Side-chain replacements in a nanobody designed against a SLAP domain-containing protein

The target is a SLAP domain-containing protein from Gracilibacillus, possibly just one domain of it. Its site combines helical surface with a strand and nearby loops.

Target sequence: MQQLIFTEAWDRTISSQDRQRLETLFQQTKDTAHHDLSFTIVRIAVNHHNHLLVTVLIHNTSNQTIDLTCETIHLLSNKQFLSKLSITDPRLRLPTNTSMPWTFIFTDVTQPAEIDSSSMEMVTQA

Starting nanobody (VHH) sequence: QVQLVESGGGLVQPGRSLRLSCAASGYTFGINVAAWYRQAPGKQRELVASIINSGSTYYADSVKGRFTISRDNGKNTVYLQMNSLKPEDTAVYYCNVDFSDYWGQGTQVTVSS

This is the structural model for those sequences.
Amino acid sequence: MQQLIFTEAWDRTISSQDRQRLETLFQQTKDTAHHDLSFTIVRIAVNHHNHLLVTVLIHNTSNQTIDLTCETIHLLSNKQFLSKLSITDPRLRLPTNTSMPWTFIFTDVTQPAEIDSSSMEMVTQA
Amino acid sequence: QVQLVESGGGLVQPGRSLRLSCAASGYTFGINVAAWYRQAPGKQRELVASIINSGSTYYADSVKGRFTISRDNGKNTVYLQMNSLKPEDTAVYYCNVDFSDYWGQGTQVTVSS
Repeated sequence: MQQLIFTEAWDRTISSQDRQRLETLFQQTKDTAHHDLSFTIVRIAVNHHNHLLVTVLIHNTSNQTIDLTCETIHLLSNKQFLSKLSITDPRLRLPTNTSMPWTFIFTDVTQPAEIDSSSMEMVTQA
Repeated sequence: QVQLVESGGGLVQPGRSLRLSCAASGYTFGINVAAWYRQAPGKQRELVASIINSGSTYYADSVKGRFTISRDNGKNTVYLQMNSLKPEDTAVYYCNVDFSDYWGQGTQVTVSS
């Protein structure tokens, strides 16, 4: 029932290796979500503007479409608030039982290269 | 740039065990996704096991119940415990983290009587 989808931009640019890796991660994580909307962190990077890039697999395991433009995304480290992001990209609308990869960019994290990412979590506002 | 160094391979008899280690360096963040792959001569590299930060694991059917992937908390080290080894487990074993494009040299595991 759960399906993995890619936006057109992801579909055109993703390497065949990374597509296989995302499919495997999807199979590994699609049935382990504890909430209707969840994020599995794949990798973290810092770009040349000193912004924190967090690549995730987003799972909507609910029976409803979830529009992330109606949500605030919180980034936590060691259960402590690190940053938040309000979504404006209309492509972040996930149909029922759909998972999708995405890279979120956090521009207001102080010293992003020094973050302890081992306990990093991404959640919507509770 | 990420560098991966696999170790712990060797020649062992069927039914024996080996423990593989993977040291990741040049990595500024903790590992979020860790995996072991293997490649036998003339075959494609295949996923063997994977672990993510939540502790959730995946195993290929051919190794379920025999292999265990783990990681060291707070360190960039990944392990594969391989029990009840069979000749078909013979391959070069590679680790990979966070979908890196960079691969190490791997470590040879040979299971033969």

All structures and outcomes here are computed, not measured, and real binding may differ. Numbering is sequential along each chain and follows no antibody scheme.

In the starting model, the binder's CDR1 lies along target residues I41 to V46, CDR2 meets the target's helical Q28, and CDR3 reaches both helix and strand. Each candidate carries replacements in the binder and is compared with the template, the best design so far.

The candidate F29I+D98Y+D101Q comes out far behind in the prediction. In the template, F29 rests against target I44, A45 and V46, D98 lies against target R43, and D101 sits near the like-charged target D18. The candidate cannot be placed reliably, so any benefit of easing that repulsion is inseparable from the other changes.

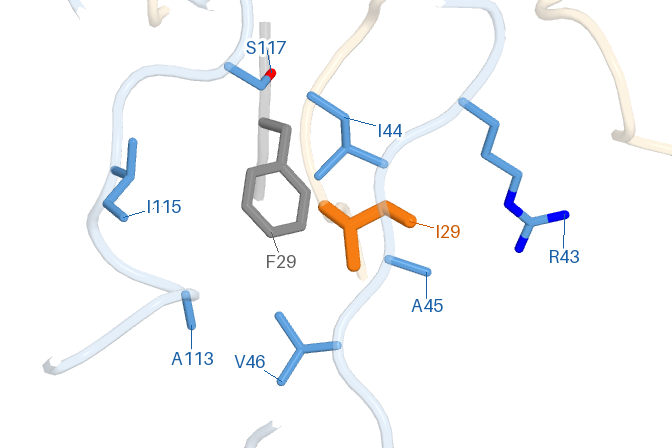
F29I is shown with the old side chain in gray, the new one in orange, and target residues, including I44, A45 and V46, in blue. The close-ups each come from a single predicted structure, whose polar contacts are dashed; a bond that most other predictions lack is treated as absent in the text.

F99D also falls far behind, leaving the binding mode uncertain. The CDR3 residue F99 touches target R21, L22, L25 and V42, while its backbone hydrogen-bonds to target R21 and R43. A small, charged aspartate probably cannot fill this largely nonpolar space between helix and strand.

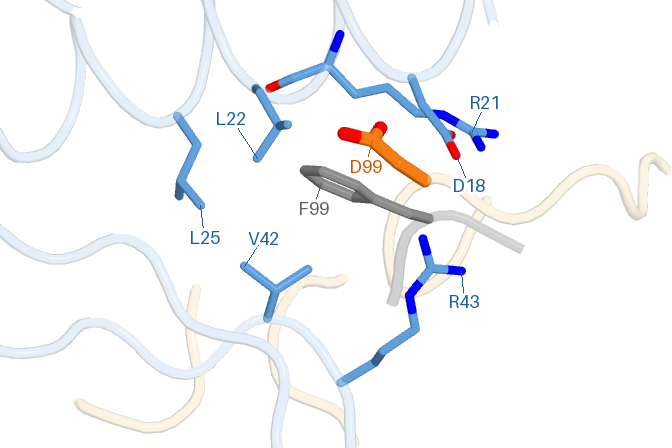
F99D is overlaid on the template's pose among target R21, L22, L25 and V42.

With N96E, the prediction is about level, and the template stays. The hydrogen bond from this CDR3 position to target R21 becomes a salt bridge with added packing. The cost of stripping water from the charges may offset their attraction.

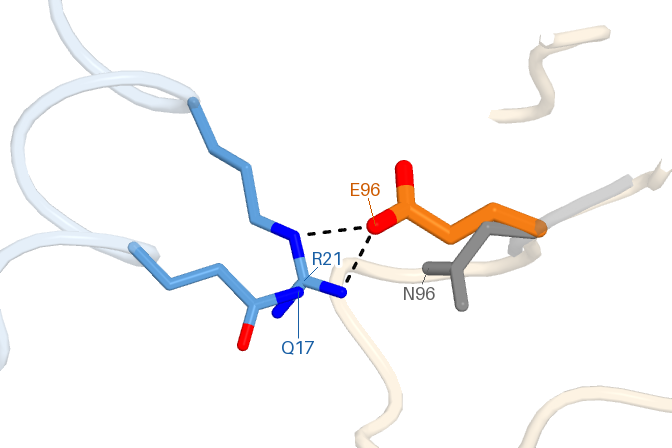
N96E appears beside target Q17 and R21.

N32P+F99L lands far behind. N32 in CDR1 normally lies against target I41 and V42, but no dependable arrangement emerges here. Proline constrains the backbone, and leucine offers the target helix less surface than phenylalanine, so either could be responsible.

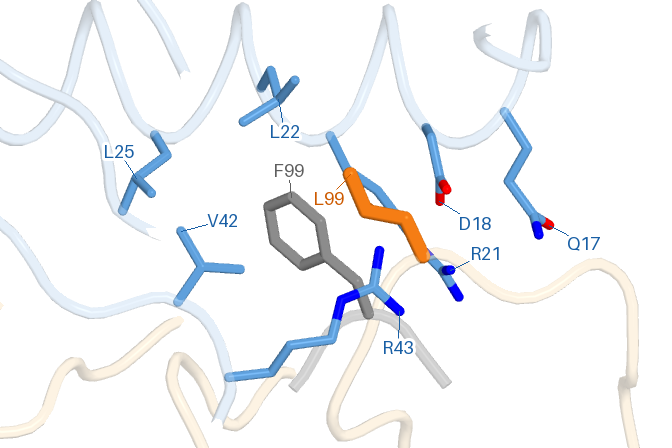
F99L is superimposed on the template's pose near target R21, L22, L25 and V42.

V33N+T57F trails far behind in the prediction, and its position on the target is unclear. In the template, V33 in CDR1 rests on target V42, while T57 in CDR2 only skims target Q28. A polar amide may suit the nonpolar V42 poorly, though the bulky ring at 57 could also contribute.

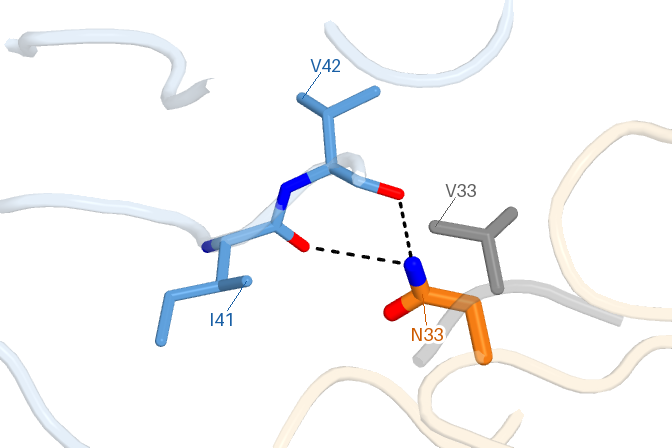
V33N is shown with target I41 and V42.

N96T comes out behind the template, without a trustworthy placement. Asparagine and glutamate both reach target R21, which suggests that threonine holds its polar group too close to the backbone to do so.

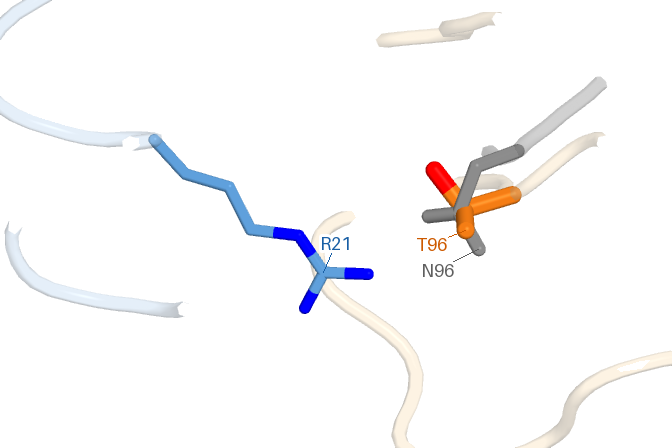
N96T is drawn with target R21.

F29L+N32P ends up far behind. Both replacements alter CDR1 residues that rest on the target between I41 and V46, and their new contacts are uncertain. Proline's second appearance in a setback makes it suspect, although its effect is not isolated.

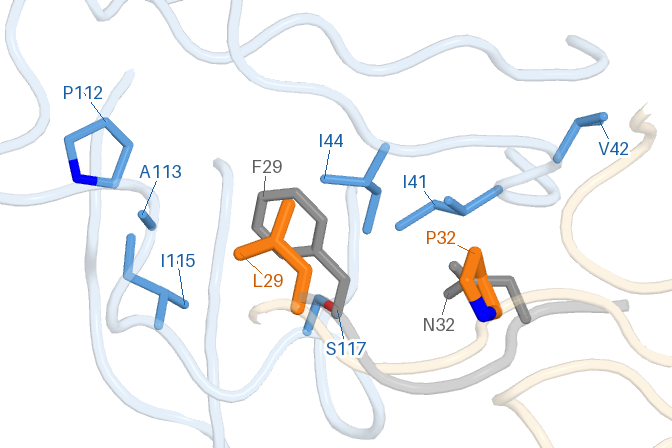
F29L+N32P appears among target I41, V42, I44 and S117.

For N53F+S56K, the predicted result is far behind the template. In CDR2, N53 only grazes target S117 and S118, while the S56 backbone hydrogen-bonds to target Q28. Added bulk or charge may disturb this loop, but the modelled complex is too uncertain to show how.

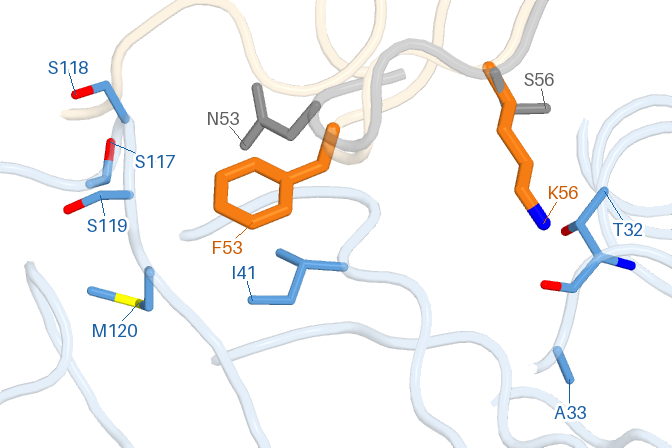
N53F+S56K is laid onto the template's pose near target T32, S117, S118 and M120.

N32Y+V33I+D98N comes out ahead in the prediction and becomes the template. Y32 keeps contact with target I41, exchanges V42 for R43 and I44, and hydrogen-bonds to the I44 backbone. I33 rests on target V42 as valine did, while N98 lacks aspartate's steady contact with target R43. Elsewhere, binder N53 gains a hydrogen bond to the target M120 backbone, N96 loses its bond to target R21, and F99 parts from target L22. Broader coverage of the strand may help, but no single replacement can be credited.

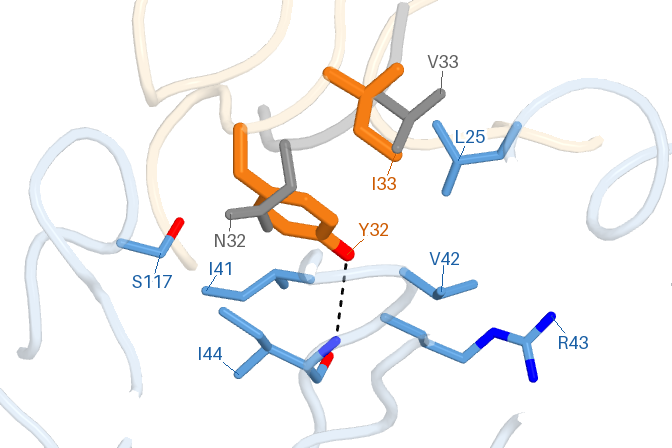
N32Y+V33I is shown with target L25 and I41 to I44.

Against this new template, F29V+I33V falls far behind and finds no reliable placement. Both replacements shrink nonpolar side chains, one facing target I44 to V46 and the other target V42. Valine at 33 was tolerated at the start, which casts more suspicion on F29V.

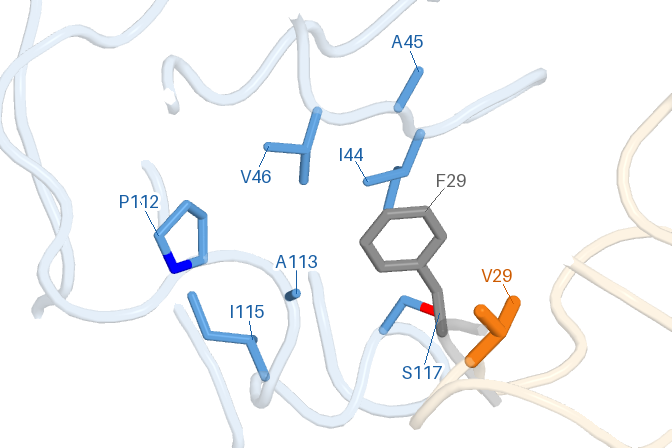
F29V appears near target I44, A45 and V46.

F29V+S100D likewise ends far behind in the prediction, with its contacts unresolved. The S100 backbone in CDR3 had hydrogen-bonded to target R21. The recurring valine is a plausible cause, though the added negative charge may also matter.

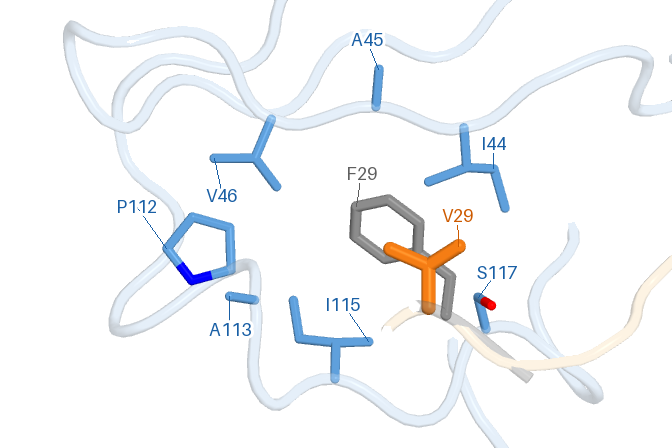
F29V is drawn with target I44, V46, A113 and S117.

Y32N+I52T moves ahead and is carried forward. The restored N32 gives up tyrosine's contacts with target R43 and I44, lies against I41, V42 and S117, and hydrogen-bonds to both the backbone and side chain of S117. In CDR2, position 52 only brushes the target before and after. Binder L47 gains contact with target T24, the S56 backbone bonds to target Q28, and N53 trades packing on target S118 for a bond to its backbone, while D101 loses a salt bridge to target R21. The new hydrogen bonds may outweigh these losses.

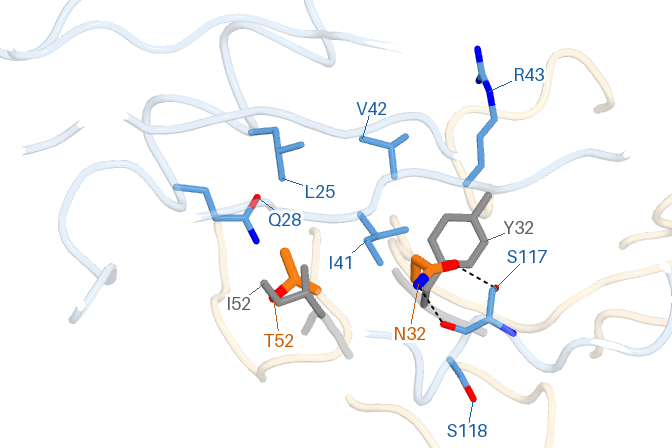
Y32N+I52T is shown among target L25, Q28, I41, V42 and S117.

The prediction places F29H+I33M+Y58N far behind, with no settled binding mode. In the template, F29 covers target I44 to V46 and A113, I33 touches target L25 and V42, and Y58 in CDR2 lies on target T24 and Q28. More polar or flexible side chains could weaken any of these patches.

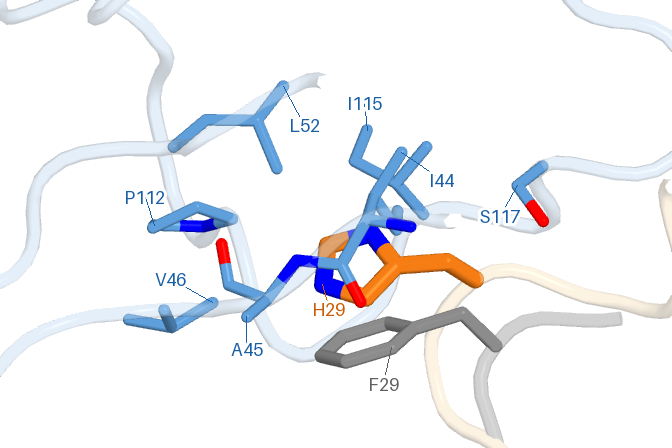
F29H is overlaid on the template's pose beside target I44, A45 and V46.

T28I comes out ahead and joins the template. Neither threonine nor isoleucine at this CDR1 position touches the target consistently, so the contacts do not explain the gain.

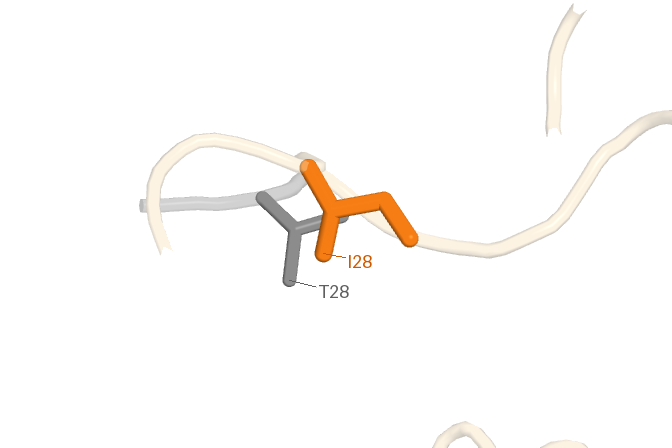
T28I is shown with no target residue near enough to draw.

I33L drops far behind in the prediction. Isoleucine spans target L25 in the helix and V42 in the strand, whereas leucine keeps only L25, and neighbouring binder N32 loses its packing against target S117. Since the two side chains are isomers, the position of the branch appears to matter more than size or hydrophobicity.

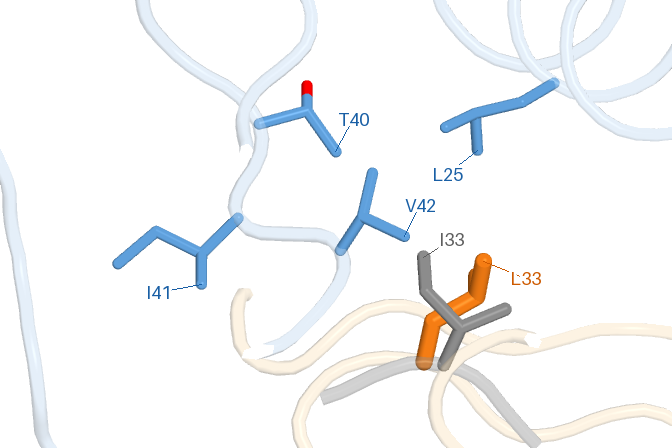
I33L appears with target L25, I41 and V42.

F29A+N53T finishes ahead, and both replacements are kept. A29 gives up target A45, V46 and A113 but still touches I44. It retains a backbone-to-backbone hydrogen bond with target S117, and its backbone now also bonds to that serine's side chain. T53 rests against target S118 in place of asparagine's bond to the target M120 backbone. The ring at 29 is thus dispensable in this setting, perhaps because alanine lets the loop settle against S117, although the two replacements are not tested separately.

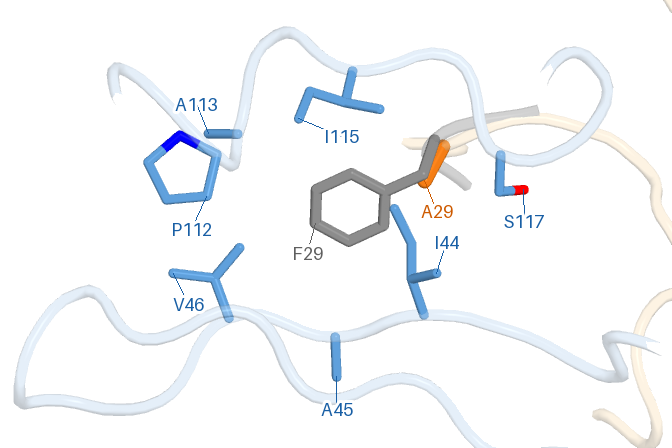
F29A is shown near target I44, V46, A113 and S117.

This candidate is the overall best, far ahead of the start in the prediction and with a confidently modelled interface. It carries T28I+F29A+V33I+I52T+N53T+D98N.

Final sequence: QVQLVESGGGLVQPGRSLRLSCAASGYIAGINIAAWYRQAPGKQRELVASITTSGSTYYADSVKGRFTISRDNGKNTVYLQMNSLKPEDTAVYYCNVNFSDYWGQGTQVTVSS

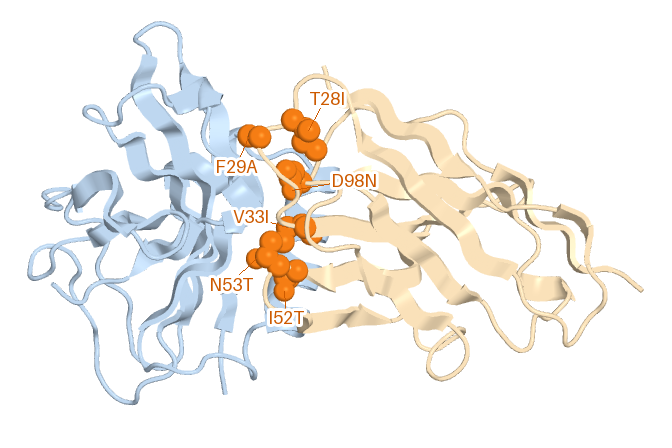
The whole final complex shows the target in pale blue and the binder in pale orange, with side chains that differ from the start as orange spheres.

The predictions favor a binder that bridges the target's helix and strand with well-fitted nonpolar side chains: phenylalanine at 99 and isoleucine at 33, both meeting target L25 and V42. Around them, they favor a small A29 and a polar N32 that bond to target S117, a polar side chain at 96 long enough to reach target R21, and CDR3 backbone bonds to target R21 and R43. Binder S50, S56 and the aromatic Y58 hold target Q28. The clearest things to avoid are aspartate at 99, leucine at 33 and threonine at 96, while proline at 32 and valine at 29 are disfavored only on the evidence of combined replacements.